Designing a minibinder for an Actinomycetota serine hydrolase

A tryptophan in a loop near the start of the chain is the most distinctive residue of this site on the target, a serine hydrolase from Actinomycetota. The site also includes a strand edge and the side of a helix. The binder is a 90-residue miniprotein. All structures and outcomes here are computed predictions, and none was measured in an experiment.

Target sequence: MSVDDEEGWRQLPMMLESDGSEWSIAITSTASDGTDLRRVSLHHNASTVLSTASVGKLVLLAEVAHGICDGGIDPTERLVRTSAEAVSDSGIWQYLDANALTIHDAAVLVSATSDNLATNVLLRRIGLDRLTTTTARLGLGTIELHDYVRDHRGPSDPSRLSSGSAVDLSRLFARIGSGALGSPEESRMLSGWLALNTDLSMVASAFDLDPLAHTGPSTGVSLINKTGTDDGVRADCGLVSRDSGQVAYAAIANWEPANADERAAVMRDMRAIGVLVRHLSDQLESGRHS

Starting binder: MSLEIDIETGKGTRIRIILEEEDGKIKVTIIKEKDGEEEETTNRFKKDSVTIEFEDDDDDDDSNLLKLLIIALSFLKKLLNVNVKVFIKK

The predicted pose of the binder on its target:
Amino acid sequence: MSVDDEEGWRQLPMMLESDGSEWSIAITSTASDGTDLRRVSLHHNASTVLSTASVGKLVLLAEVAHGICDGGIDPTERLVRTSAEAVSDSGIWQYLDANALTIHDAAVLVSATSDNLATNVLLRRIGLDRLTTTTARLGLGTIELHDYVRDHRGPSDPSRLSSGSAVDLSRLFARIGSGALGSPEESRMLSGWLALNTDLSMVASAFDLDPLAHTGPSTGVSLINKTGTDDGVRADCGLVSRDSGQVAYAAIANWEPANADERAAVMRDMRAIGVLVRHLSDQLESGRHS
Amino acid sequence: MSLEIDIETGKGTRIRIILEEEDGKIKVTIIKEKDGEEEETTNRFKKDSVTIEFEDDDDDDDSNLLKLLIIALSFLKKLLNVNVKVFIKK
Repeated sequence: MSVDDEEGWRQLPMMLESDGSEWSIAITSTASDGTDLRRVSLHHNASTVLSTASVGKLVLLAEVAHGICDGGIDPTERLVRTSAEAVSDSGIWQYLDANALTIHDAAVLVSATSDNLATNVLLRRIGLDRLTTTTARLGLGTIELHDYVRDHRGPSDPSRLSSGSAVDLSRLFARIGSGALGSPEESRMLSGWLALNTDLSMVASAFDLDPLAHTGPSTGVSLINKTGTDDGVRADCGLVSRDSGQVAYAAIANWEPANADERAAVMRDMRAIGVLVRHLSDQLESGRHS
Repeated sequence: MSLEIDIETGKGTRIRIILEEEDGKIKVTIIKEKDGEEEETTNRFKKDSVTIEFEDDDDDDDSNLLKLLIIALSFLKKLLNVNVKVFIKK
């Protein structure tokens, strides 16, 4: 629904289809170039901590970026994969012939494809315990990466890969956009990696970008994001940037995995949230034709 | 369950609209802050009859604020399955 159709907006059925899901949602639009509207924020249970699946890999990426920028990590250092890191599902390194990748290349794969093998190899190099220090240093609030990626979790393993609230995740992305997550150089490095994400299927789908090239029908829009996907979990958090401002967002849904129909409803609601994010982004182009 | 919309203008006005489900009804709180002064109202509605009323303050009247309120309230209907009517009172 667009602002230009004001008379018709009251007639649209406006209902989340995913009523079997628990949501945490935070959206913040910040304009910087002379508009009357300086900041717009929408929160729905935004402080609720939910399971976020692969979104927590952001903590690992932040620590890798920090190490590279402070000189403690050589981005050209090659990491050899072993059977100890082997894991299935997301990513492409498990299908490549190369038995070693640079730290930079592994970070690219984590960002672009949520690569599980690259995640576990980077975690071996960095240390999972180090990431508690990372979250404290960067003030990440409720955002946590709890474990290595596993094909199966037993009773002695953490029950979920990662967790966080939408307000903390949207704030993380807003800080990346403003150069305030760590140093400006760290923020730029993270932004560059997250711009490579090929999963634009959830909130980001409303922007109709080519997921491989990030090109689309709108000019002046850039989008970075990280998604999370697991049984009963869908999450998308990101940042839409314009010359005159930005929209940071996070949307997290958890539901009972046995409810087979709920995922499709969640995915439709993710796109509906994306339509709101897109409309807020459009308002940053004050005076634009509809 | 709750929804909060928070708009901060570059002219020093802040408007917060908070919807919370309480005992099967929707509690709507509207807080307007300008020049250090704060006005707060609270009303309770059935889900099918929520009414949000704004006073048009000539100092801050512009179409961009109204457009953002309409967009945010459209999302409100979608997110909470709530039937909302909005009135501008002059």

Each trial alters the working design, the best binder so far, and is compared with it.

1. Q: What do E4H and D62N do together? Binder E4, in the first strand, forms a backbone hydrogen bond with target H43, while D62, in the binder's helix, has no lasting contact. A: Computed binding stays about level, and neither change is kept. H4 makes the same bond and N62 remains out of contact. A bond between backbones probably depends little on this side chain.

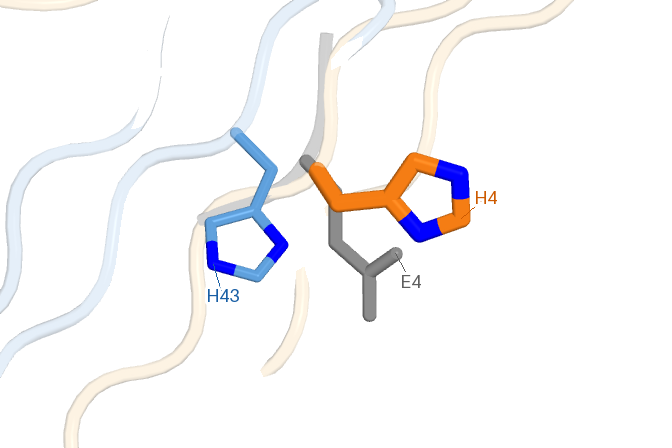
E4H beside target H43, with the old side chain in gray, the new one in orange and the target in blue. In every panel, a dashed line is a polar contact in that particular model; some don't hold up in repeat predictions, and the text doesn't count them.

2. Q: How does L65V fare, at a helix position that only grazes target L37? A: It is predicted to be harmless but no help, so L65 stays. V65 has no steady contact, and binder F75 picks up target M14. The leucine's light touch apparently contributes little.

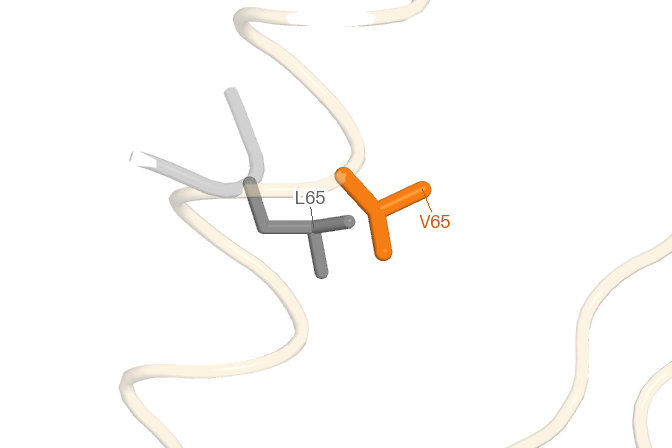
L65V, with the old binder laid onto the new pose and no target residue near enough to draw.

3. Q: What follows from L19F, where the binder's second strand makes no stable contact with the target? A: Computed binding is essentially unchanged, and the change is dropped. F19 also finds no partner, which probably explains the result, although binder I70 now rests against target R10.

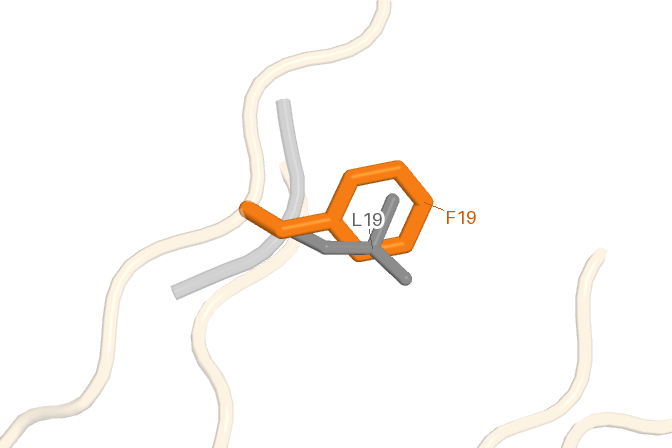
L19F, with no target residue near enough to draw.

4. Q: What happens with E4G and I7F? In the first strand, E4 pairs with the backbone of target H43 and I7 lies against target V40. A: Computed binding goes down sharply, and both are discarded. The binder can no longer be placed reliably, so there are no new contacts to read. Glycine may loosen the strand, or phenylalanine may crowd V40, but the trial cannot separate these effects.

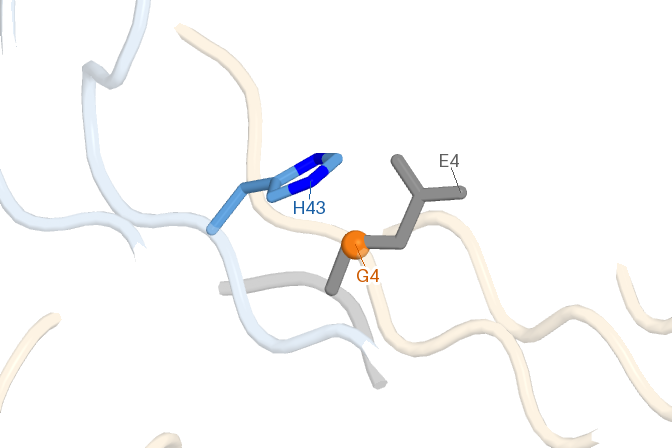
E4G, shown with target H43.

5. Q: What about E4K with K11N? Binder E4 bonds to the backbone of target H43, and K11, in a binder loop, brushes target D36. A: The pair is computed to be neutral and is not carried forward. K4 keeps the backbone bond, while N11 has no steady partner. Position 4 has now accepted glutamate, histidine and lysine, which suggests that its charge matters little.

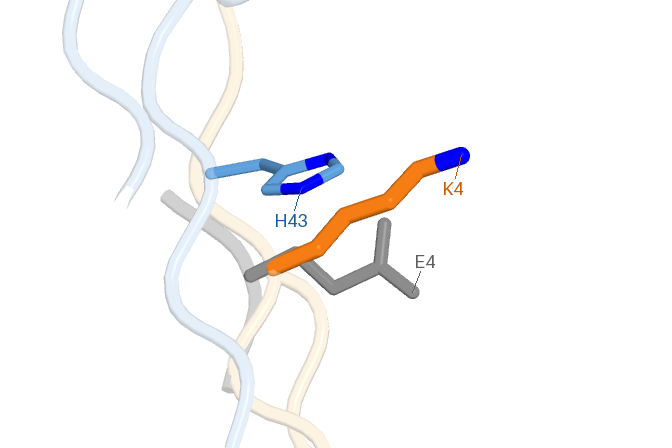
E4K, shown with target H43.

6. Q: How does the design respond to K77V, which replaces a helix lysine in faint contact with target M15? A: The change is predicted to improve binding greatly and enters the working design. V77 itself has no steady contact, but the binder shifts. Its A72 meets target L42, its F75 trades target I273 for V275, and V84 in its sixth strand forms a backbone hydrogen bond with target L12. Binder L3 leaves L42. The benefit seems indirect: removing a long, charged side chain may let the binder settle against the target loop carrying L12.

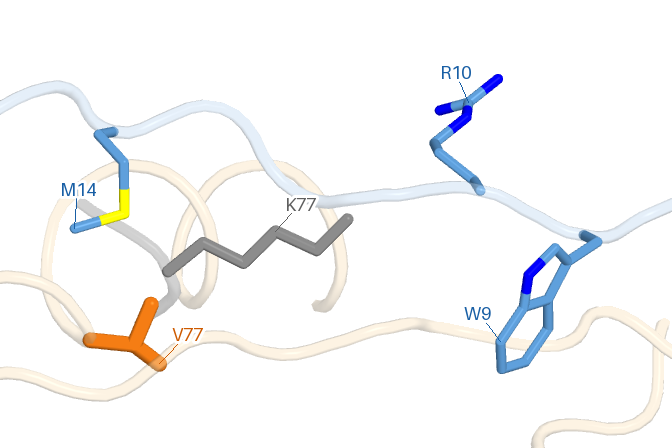
K77V, shown with target W9, R10 and M14.

7. Q: What does D61S do, at a helix position with no regular target partner? A: Computed binding hardly moves, and D61 stays. S61 makes no lasting contact either, so this side chain probably has little role in the present pose.

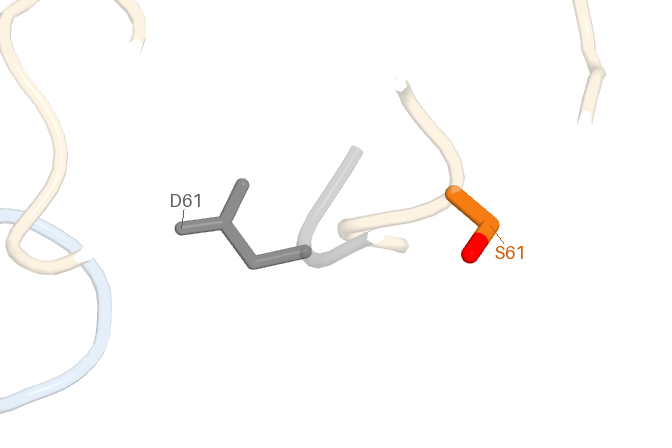
D61S, with the old binder overlaid on the new pose and no target residue within drawing range.

8. Q: What comes of V84W, given that the valine lies against target L12 and bonds to its backbone? A: It is computed to be unfavorable, and V84 is retained. W84 still touches L12, but the backbone bond is gone. Binder I70 reaches L12, F75 loses target V275, and binder D61 comes up against the like charge of target D36. The bulky ring probably holds the two backbones apart.

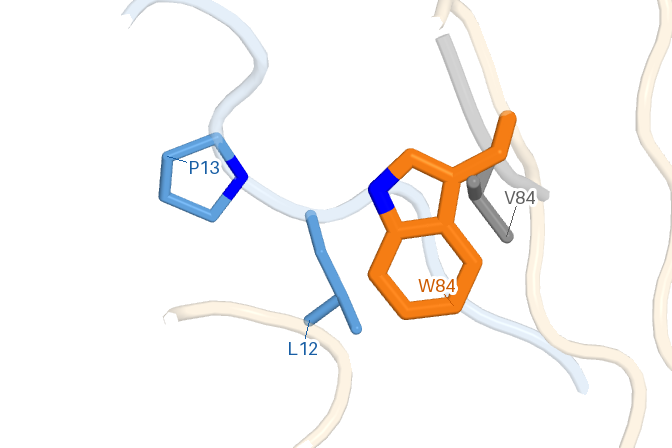
V84W, shown with target L12 and P13.

9. Q: How do L73F and K85F fare? Helix residue L73 skims target L12, while K85, in the sixth strand, lies along target W9 and Q11. A: Together they are predicted to impair binding, and neither is kept. Neither phenylalanine holds a target contact. The pose shifts, binder V84 loses both its bond and its packing with L12, and F75 leaves target V275. Either change could be disturbing the fit against the loop.

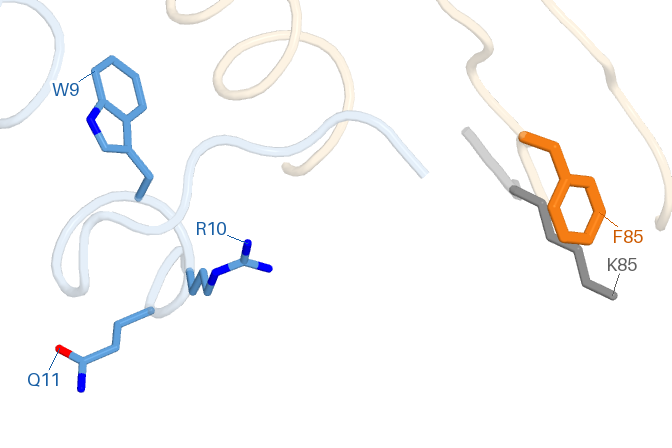
K85F, shown with target W9, R10 and Q11.

10. Q: What is the effect of A72F, where a small helix side chain sits against target L42? A: Computed binding goes down, so A72 stays. F72 reaches target V40, L42, L276 and L280, while binder L3 regains L42 and F75 regains target I273. However, binder I5 loses L42, and V84 and V86 stop packing against target L12. The ring may act as a wedge, gaining contacts at the expense of others.

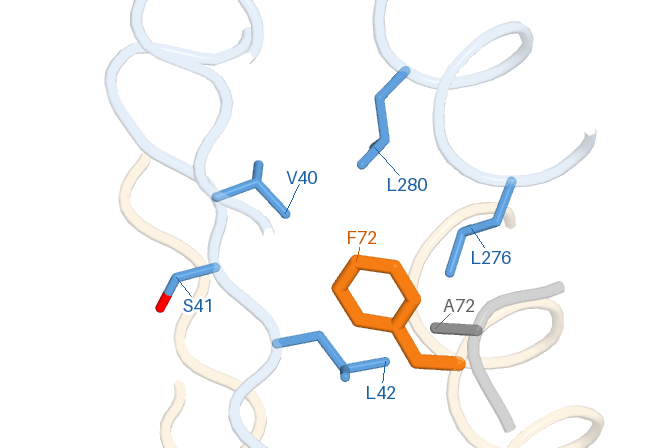
A72F, shown with target V40, S41, L42, L276 and L280.

11. Q: What does L73F do alone, replacing the leucine that lightly touches target L12? A: It is predicted to be harmful and is set aside. F73 has no steady contact, and the binder moves. Its L68 exchanges target L280 for Q283, its F75 loses target V275, and its V84 loses the backbone bond to L12. The ring seems to fit poorly beside the loop. This could account for trial 9, leaving the effect of K85F unknown.

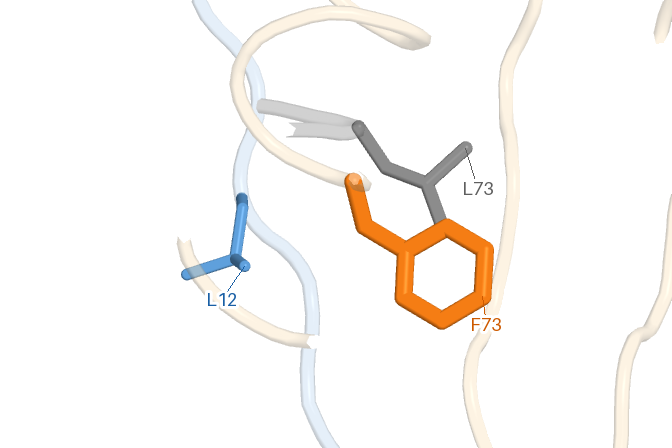
L73F, shown with target L12.

12. Q: What happens with I70E, at a helix position in marginal contact with target R10 and L12? A: The change is computed to be unfavorable, and I70 remains. E70 lies against R10 and forms a salt bridge with it. Yet binder V84 loses its backbone bond to L12, and F75 slips from target V275 to I273. The charge pair apparently fails to repay the disturbance to the loop pairing.

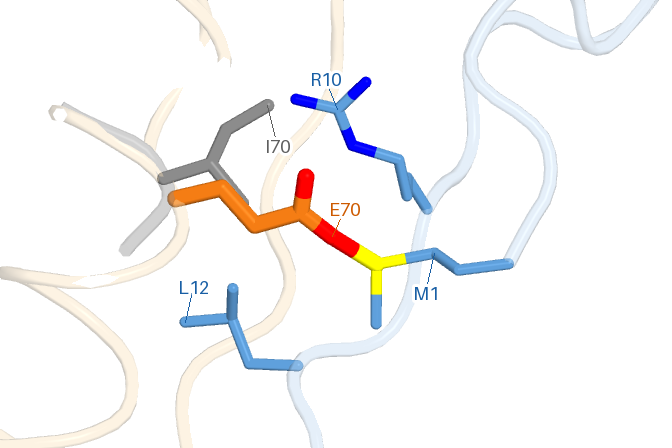
I70E, shown with target M1, R10 and L12.

13. Q: What do T9I and L76P bring? T9, in the first strand, grazes target D36, L37 and R38, and helix residue L76 just reaches target L42. A: Computed binding goes down, and both are dropped. I9 rests on R38, while P76 has no stable contact. In the shifted pose, binder E8 loses its backbone bond to R38, and G10 switches its bond from D36 to L37. Binder L68 leaves target L280, and I70 and I71 meet target W9. Proline probably distorts the helix, though T9I may share the blame.

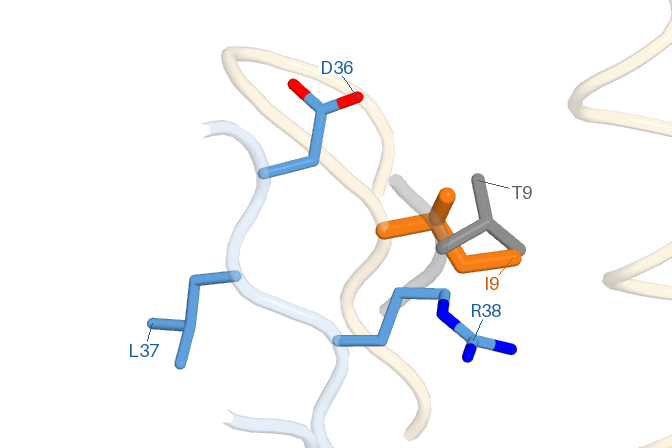
T9I, shown with target D36, L37 and R38.

14. Q: What do N64K and L76F bring? In the helix, N64 hydrogen-bonds to target D36, and L76 just reaches target L42. A: Computed binding goes up by a wide margin, and both join the working design. K64 lies against D36 and forms a salt bridge, while F76 nestles among target I25, L42, H44 and L276. Binder S74 gains a backbone bond to target M15, and F75 gains target L16 while losing V275. Binder D61 also nears the like-charged D36. The ring plausibly fills a largely hydrophobic pocket while the lysine complements the aspartate, but neither change can be credited alone.

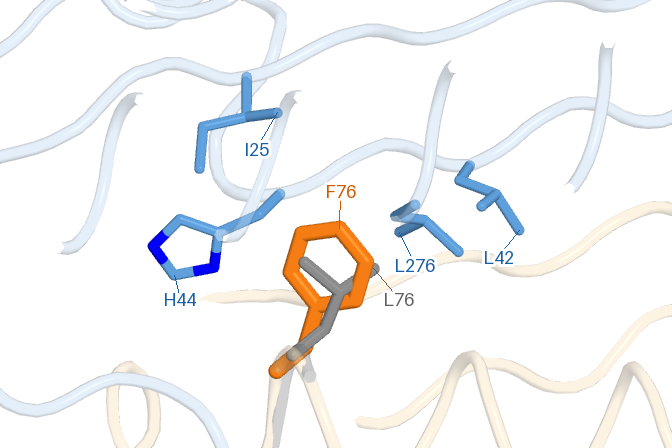
L76F, shown with target I25, L42, H44 and L276.

The best design overall carries N64K, L76F and K77V. It is predicted to bind far better than the start, and its interface is modelled with confidence.

Final binder: MSLEIDIETGKGTRIRIILEEEDGKIKVTIIKEKDGEEEETTNRFKKDSVTIEFEDDDDDDDSKLLKLLIIALSFFVKLLNVNVKVFIKK

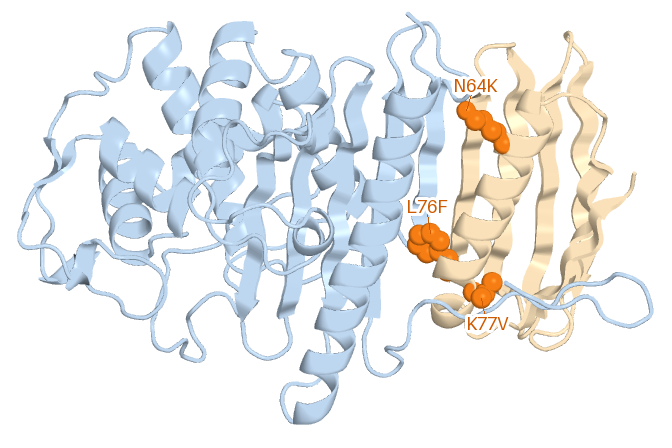
The whole final complex, with the target in pale blue, the binder in pale orange and the side chains changed by N64K, L76F and K77V as orange spheres.

What does this target want from a binder? The predictions favor backbone pairing in two places. Binder S2, E4, D6, E8 and G10 pair with the target stretch from D36 to N45, supported by hydrophobic I5 and I7. Binder V84 and V86 pair with target L12 and R10, while T51, K85 and F87 lie against the target's tryptophan, W9. Valine suits position 84 better than tryptophan, and several setbacks share a loss of contact with L12.

Along the binder's helix, the predictions favor hydrophobic side chains at 68, 71, 75 and 79, a small one at 72, leucine at 73 and valine over lysine at 77. They also favor an aromatic ring at 76 together with a positive charge at 64, facing target D36. Binder positions 11, 19, 61, 62 and 65 tolerate the changes tried, as position 4 does histidine and lysine. The predictions argue against large rings at 72, 73 and 84 and glutamate at 70, even where these add contacts. They also disfavor E4G with I7F and T9I with L76P, each tested only as a pair.